# Mutating a minibinder against a Metallosphaera metal-binding protein

The surface covered by the binder comprised a helical stretch and the neighbouring strands of a metal-binding protein from Metallosphaera. It mixed exposed hydrophobic side chains with hydroxyl groups and positive charges, and the 94-residue minibinder met it with its third and fourth helices.

Target sequence: MGSFSVEIAESPADRLLGLAKDRDVVISHLPGVVSIQGNKVKLRFRRVMLTHESTYEVSAAILGPRMVEYKLADQRGNSLVILFSSRNERELTISVSYSGEREWVVNKAVKLIAKELQEGLRKEVEKLPSVSTRGDYSQSLSKVSFITKLLMKSKLVKSEVVDVKEGELVDYLQEIISQYSQYPVIYISGSGEGSFRLLFVGGEMKGVYVVREGRESLEEGSLNILKGGFKIHVYVALSPKVLEVTS

Starting binder: NKKEKRKKILKKLKKILKKMEKDKNDKKLADELFKILEEILREFDPDDDEREFHKLFMKLAKRIKEDPDEEDYEKVIDLFKAYIEYLEAKARRQ

Predicted starting complex, target first:
């Protein structure tokens, strides 16, 4: 069994973990990929005159708030494990381990895999667009087609019922934004005695739509008077492209 | 008359929404949603926003019918609340 660990230092761990949760991003930075079909990836590694090639089924698991694991396993008992973990907000550790056939061949590749993932994720974070204000999205939040497109391209990360006193909703929402700050796009909806839809881009509120007592409002201040029980949905996306009108 | 038909359809939508919140992953509810959305298209003369919503929503509903998923179910519930709210706003303006 061979393993190797690398670190991405002085980088936003929350954004790195967000990238690590995206399977396509992780697989795109693996060396030795021969082909990809659904959840299966064919990997080939060579050392001197020996070659290891096998088709691995990929599974991902979130093991904790700052830990993402990828298990690649084939039908022959071979196992490649990639673990993304963070001790603090400014670093990410990538650990790669292998057990199975041709360990001597693949253990050389373990180091290469870790380094390629390190470089790949570092470059992806640098390429994440500085999310610029393209305009106020509050009017867009009033359109059911816009909301539908956004939800179809977003991941639901929280669904809960909360009961808030007047003024407490804003405090609750600030906690949500902090919890999911690794995502460049956060959309929050709530329904109760009133309803609200909020869009955060780059940590800033870029859209607000509130309905209370049959009256629509695009003003952020309207959140302060909402109270009572709300069903809350929180959605996130890794690309601001989900906000574009065209596909 | 159209005003009474709209009230009945809104009532049906709210009733289905309550059932979906209570009984997640019920494939029969996806079929009921299809029927009501088609009824809305026939009876309500939807605006451009509603037409686009119906087009997109039918894709999501078909996915739930064929391969139910709790995330998609929650999205449908949230989208229906938004749509009911939209229809109620239109009704108040008339």

All structures and binding effects here came from computational prediction, not laboratory measurement. Each mutant was made from, and compared with, the best design so far, called the template. Residues numbered up to 94 are the binder's, and all higher numbers are the target's.

## p.Asp49Phe + p.Phe57Asn + p.Glu71Asp + p.Arg93Lys

Carrying these mutations, the binder was predicted to bind far worse than the template. No reliable pose emerged. Asp49, in helix 3, had hydrogen-bonded to the target's Val144 and Ser145 backbone, which a phenylalanine side chain cannot do, though any of the mutations could have contributed.

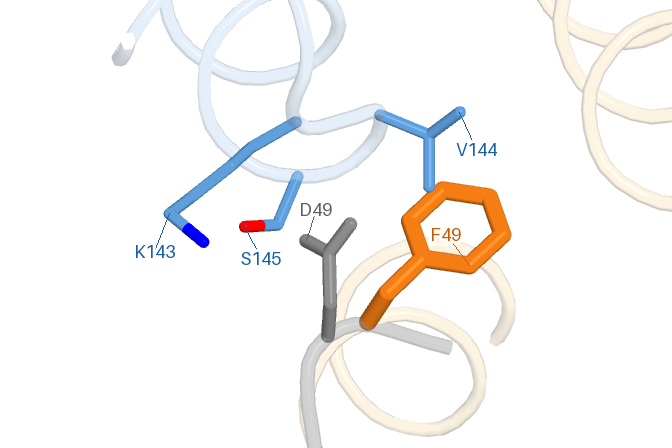
p.Asp49Phe overlaid on the template's pose near Lys143, Val144 and Ser145, with the old side chain gray, the new one orange and target residues blue. Each close-up shows one of several predicted models, with close polar atoms joined by dashes; the text follows the consensus of the predictions, so the two can differ.

## p.Glu52Gln + p.Lys59Thr

The p.Glu52Gln + p.Lys59Thr mutant was predicted to bind about as well as the template, which was kept. Neutral Gln52 lost the salt bridge to the target's Lys149, while Thr59 gained contact with Met152. Either the bridge mattered little or the changes offset each other.

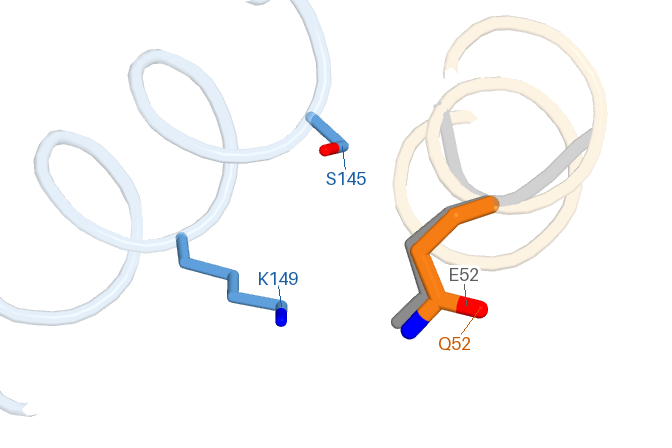
p.Glu52Gln beside target Ser145 and Lys149.

## p.Phe53Asp + p.Glu71Phe + p.Glu74His + p.Glu85Met

In our computational screen, this combination weakened binding sharply. The binder's placement became uncertain. Asp53 put a charge where phenylalanine had covered the target's hydrophobic Val144, and helix 4 gave up the glutamates that had paired with Lys231 and Arg197, all plausible costs.

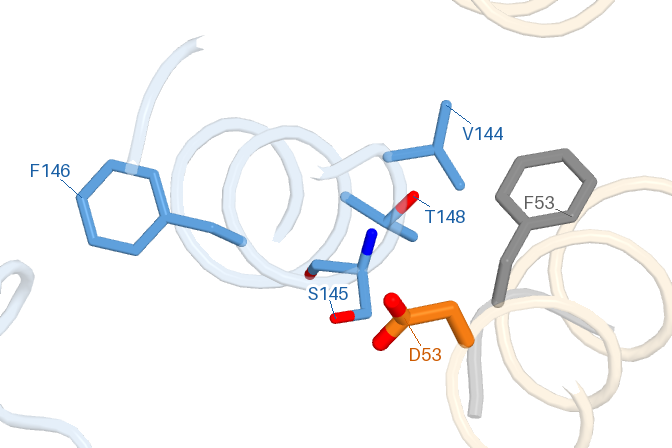
p.Phe53Asp overlaid on the template's pose near target Val144, Ser145 and Thr148.

## p.Phe53Leu + p.Leu56Lys + p.Lys75Arg + p.Asp78Glu

With these mutations, predicted binding fell far below the template's. Leu53, Arg75 and Glu78 preserved their predecessors' contacts. Lys56, however, abandoned the target's Thr148, Lys149 and Met152, perhaps repelled by Lys149, and Asp49 lost its backbone hydrogen bonds.

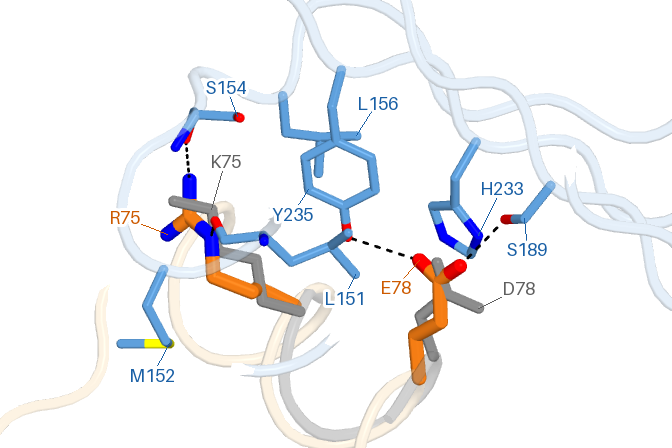
p.Lys75Arg and p.Asp78Glu among target Leu151, Ser154, Ser189, His233 and Tyr235.

## p.Ala82Val + p.Ala89Leu

The p.Ala82Val + p.Ala89Leu mutant was judged better in predicted binding and became the template. Both helix 4 alanines had made little or no contact. Val82 now rested against the target's Val144 and Arg197, and Leu89 reached Val211, Gly214 and Glu216. The larger hydrophobic side chains probably filled spare room, outweighing Lys81's lost hydrogen bond to Ser191.

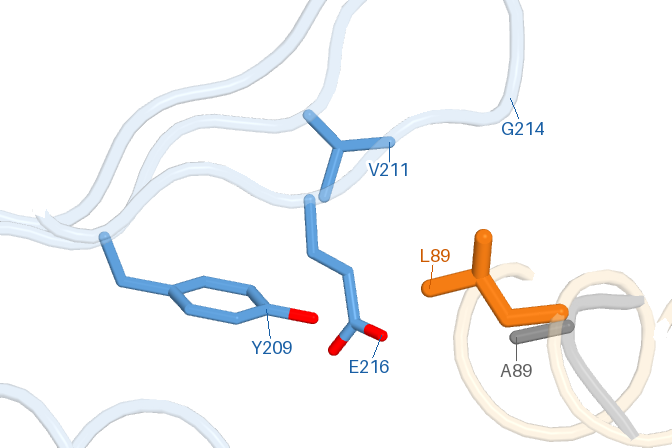
p.Ala89Leu beside target Tyr209, Val211, Gly214 and Glu216.

## p.Asp49Glu + p.Leu56Ile + p.Glu74Lys + p.Asp78Arg

These mutations were predicted to weaken binding greatly. Glu49 kept the aspartate's hydrogen bonds, but Ile56 missed the target's Met152, Lys74 let go of Leu156 and His233, and Arg78 lost Ser189. Reversing two negative charges near the target's Lys231 was probably unfavorable.

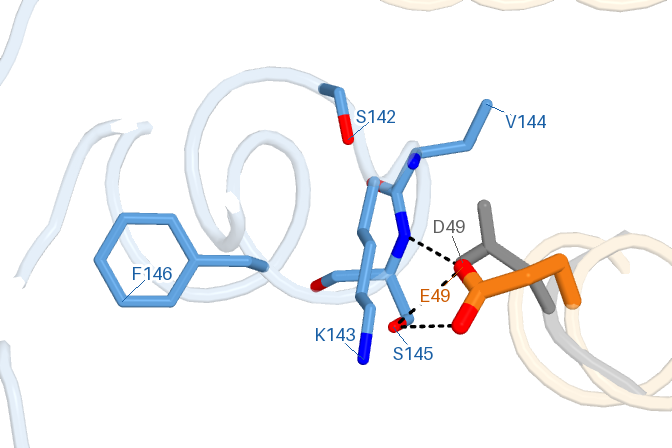
p.Asp49Glu beside target Lys143, Val144 and Ser145.

## p.Phe53Val + p.Glu71Arg + p.Glu74His + p.Arg92Leu

Carrying this set, the binder was expected to bind much worse than the template. Smaller Val53 no longer reached the target's Thr148, and His74 only grazed Leu156. Arg71 lost glutamate's salt bridge to Lys155 and backbone bond to Leu156, consistent with like-charge repulsion. Leu92 still touched Gly214.

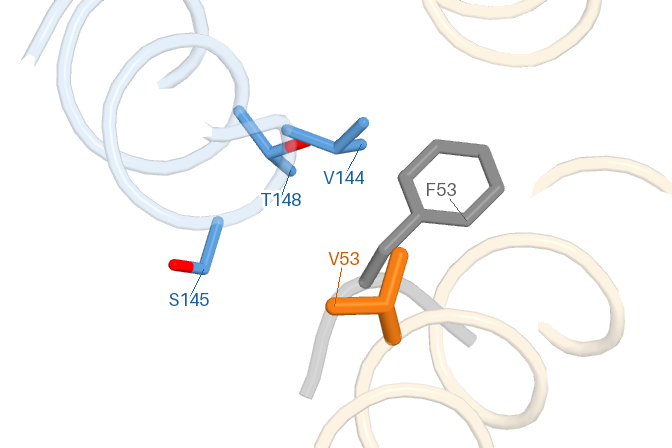
p.Phe53Val beside target Val144, Ser145 and Thr148.

## p.Phe53Tyr + p.Phe57His + p.Asp78Glu + p.Leu79Ala

This mutant's predicted binding was better, making it the new template. Tyr53 kept an aromatic ring on the target's Val144 and Thr148, while His57 made no lasting contact. Glu78 held Leu151 and Ser189 but lost His233 and Tyr235, and Ala79 retained only Thr148. These losses do not explain the gain, although trimming Leu79 may have let helix 3 settle, as Lys59 and Leu60 now met Met152.

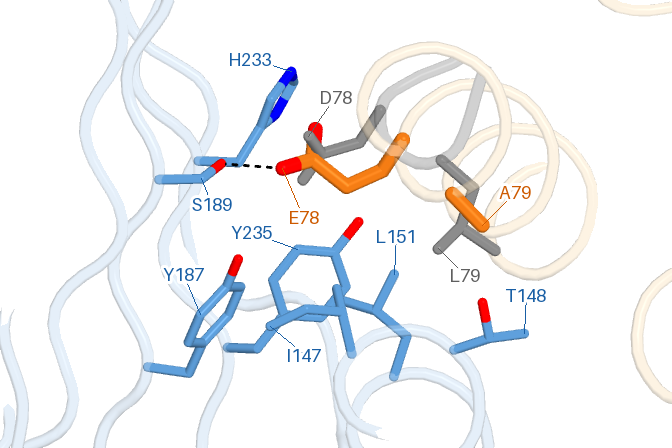
p.Asp78Glu and p.Leu79Ala near target Thr148, Leu151, Ser189 and Tyr235.

## p.His54Ile + p.Lys81Glu

In the screen, p.His54Ile + p.Lys81Glu was predicted to leave binding essentially unchanged, so neither was retained. Position 54 stayed off the interface. Glu81 replaced a like-charge encounter with the target's Lys231 by a salt bridge and hydrogen-bonded to Ser191. Why this brought no clear benefit was not evident from the contacts.

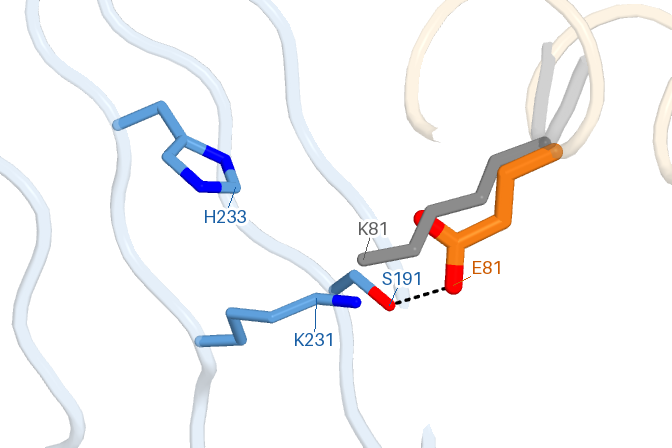
p.Lys81Glu beside target Ser191, Lys231 and His233.

## p.Glu71Met + p.Lys75Phe + p.Arg92Gln + p.Arg93Phe

Bearing these mutations, the binder was predicted to bind far more weakly. It found no dependable pose. Lys75 had donated hydrogen bonds to the target's Leu151 and Ser154 backbone, Glu71 had bonded to Leu156, and Arg93 had paired with Glu216. Their nonpolar replacements presumably could not substitute.

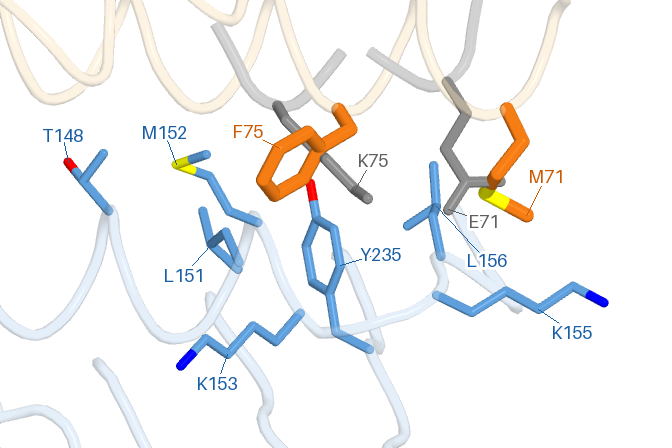
p.Lys75Phe and p.Glu71Met near target Leu151, Met152, Lys155 and Leu156.

## p.Asp49Ser + p.Arg92Gln

The p.Asp49Ser + p.Arg92Gln mutant was judged worse in predicted binding. Gln92 gained a backbone hydrogen bond to the target's Gly214, but Ser49 lost every steady contact with Lys143, Val144 and Ser145. Short, neutral serine was probably a poor partner for the backbone NH groups where that target helix begins.

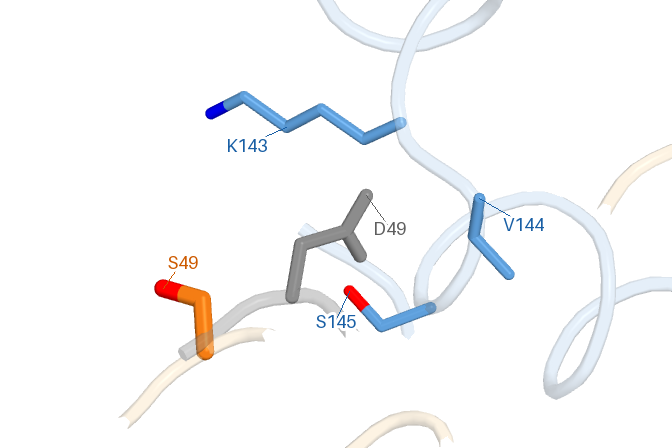
p.Asp49Ser beside target Lys143, Val144 and Ser145.

## p.Leu56Trp + p.Glu74Pro

Our calculations indicated that p.Leu56Trp + p.Glu74Pro would weaken binding. Trp56 kept the target's Thr148 and Lys149 but lost Ser145 and Met152, and Asp49's contacts loosened, suggesting that the bulky ring displaced helix 3. Pro74 still touched Leu156 but may have strained helix 4.

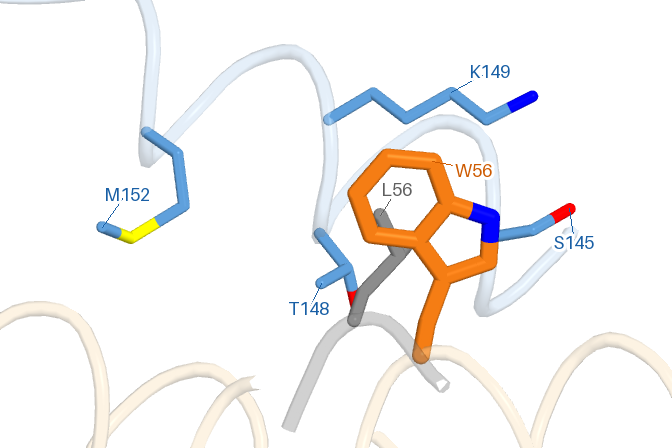
p.Leu56Trp beside target Ser145, Thr148, Lys149 and Met152.

## p.Glu74Val + p.Tyr83Leu + p.Glu85Tyr + p.Arg93Glu

With this set, the binder was modelled as binding worse than the template. Val74 and Leu83 maintained contact with the target's Leu156 and Val144, respectively. Tyr85 forfeited the Ser195 hydrogen bond and Arg197 salt bridge, and Glu93 no longer paired with Glu216. Lost charge complementarity was a likely cause.

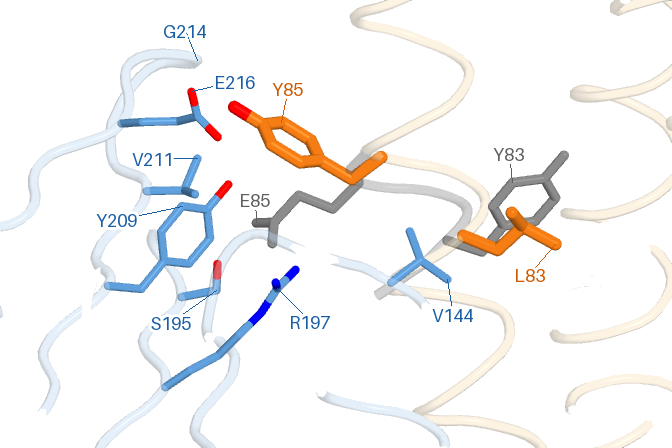
p.Glu85Tyr and p.Tyr83Leu near target Val144, Ser195, Arg197 and Val211.

## p.Leu56Tyr + p.Leu60Tyr + p.Glu78Met + p.Tyr86His

This mutant's computed binding was far worse than the template's. Like tryptophan, Tyr56 lost the target's Ser145 and Met152, while Met78 gave up Leu151 and the Ser189 hydrogen bond. Tyr60 and His86 kept their partners, so positions 56 and 78 were the likelier causes.

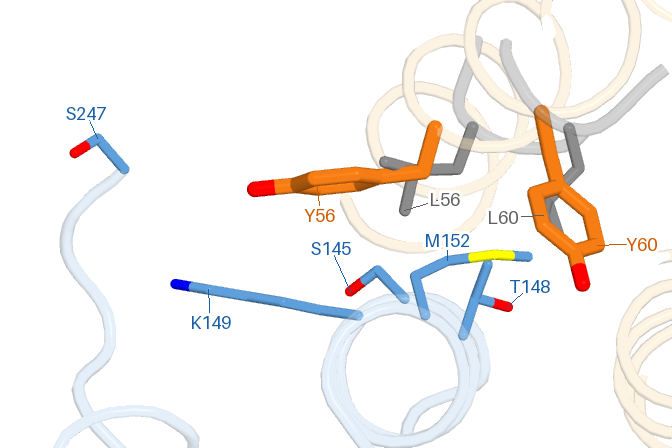
p.Leu56Tyr and p.Leu60Tyr near target Thr148, Lys149 and Met152.

## p.Lys75Met + p.Arg93Tyr

In our screen, p.Lys75Met + p.Arg93Tyr was predicted to weaken binding severely. Met75 still lay against the target's Leu151 but lacked the amino group that had bonded to the Leu151 and Ser154 backbone, suggesting that hydrophobic contact alone was insufficient. Tyr93 also lost the Glu216 salt bridge, so the cost may have been shared.

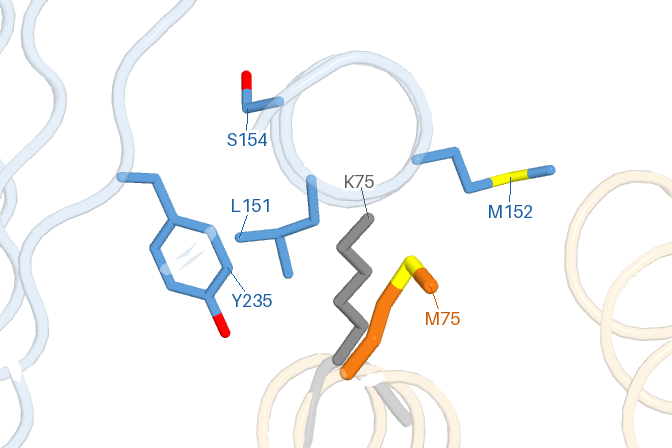
p.Lys75Met beside target Leu151, Met152, Ser154 and Tyr235.

## p.Arg63Phe + p.Lys75Gly + p.Glu85Gln + p.Leu89Val

Carrying these mutations, the binder was predicted to bind far worse. No trustworthy pose was found. Arg63 had been peripheral, but Gly75 removed lysine's hydrogen-bonding side chain, Gln85 neutralized the partner of the target's Arg197, and Val89 shortened the side chain covering Val211.

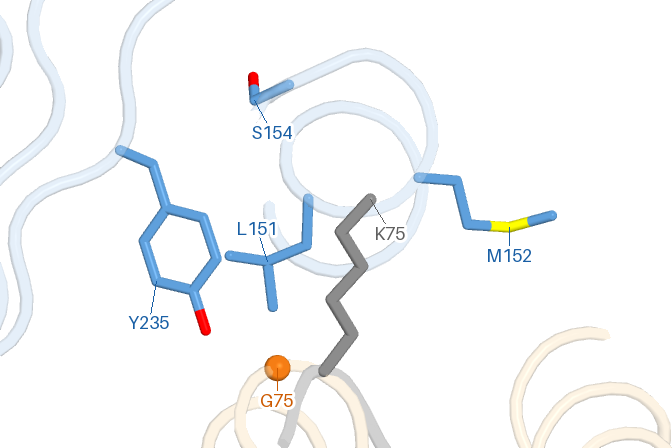
p.Lys75Gly overlaid on the template's pose near target Leu151, Ser154 and Tyr235.

## The final design

The best design carried p.Phe53Tyr + p.Phe57His + p.Asp78Glu + p.Leu79Ala + p.Ala82Val + p.Ala89Leu. Its predicted binding was far better than the starting binder's, with a confidently modelled interface.

Final binder: NKKEKRKKILKKLKKILKKMEKDKNDKKLADELFKILEEILREFDPDDDEREYHKLHMKLAKRIKEDPDEEDYEKVIEAFKVYIEYLELKARRQ

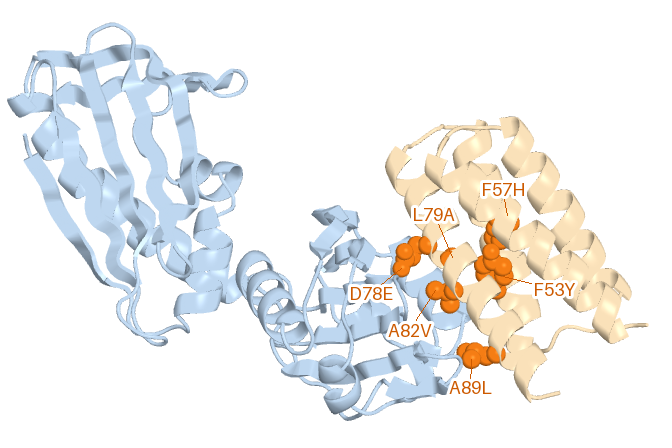
The final complex, with the target pale blue, the binder pale orange and side chains that differ from the start as orange spheres.

## What this target wants

Because mutations came in groups, individual preferences remain inferences. The predictions favored polar anchors at both ends of the target's helical stretch: Asp49 against the Val144 and Ser145 backbone, and Lys75 against that of Leu151 and Ser154. Between them, they favored an aromatic residue at 53 over Val144 and leucine at 56 reaching Met152. Along helix 4, they favored hydrophobic Val82 and Leu89, room for a small residue at 79, acids at 71, 78 and 85 facing Leu156, Ser189 and Arg197, and Arg93 opposite Glu216.

The predictions disfavored replacing either anchor, putting charge or large rings at 56, and introducing positive charges at 71, 74 or 78. Extra salt bridges were no guarantee, as the mutant that added one at 81 showed no clear predicted gain.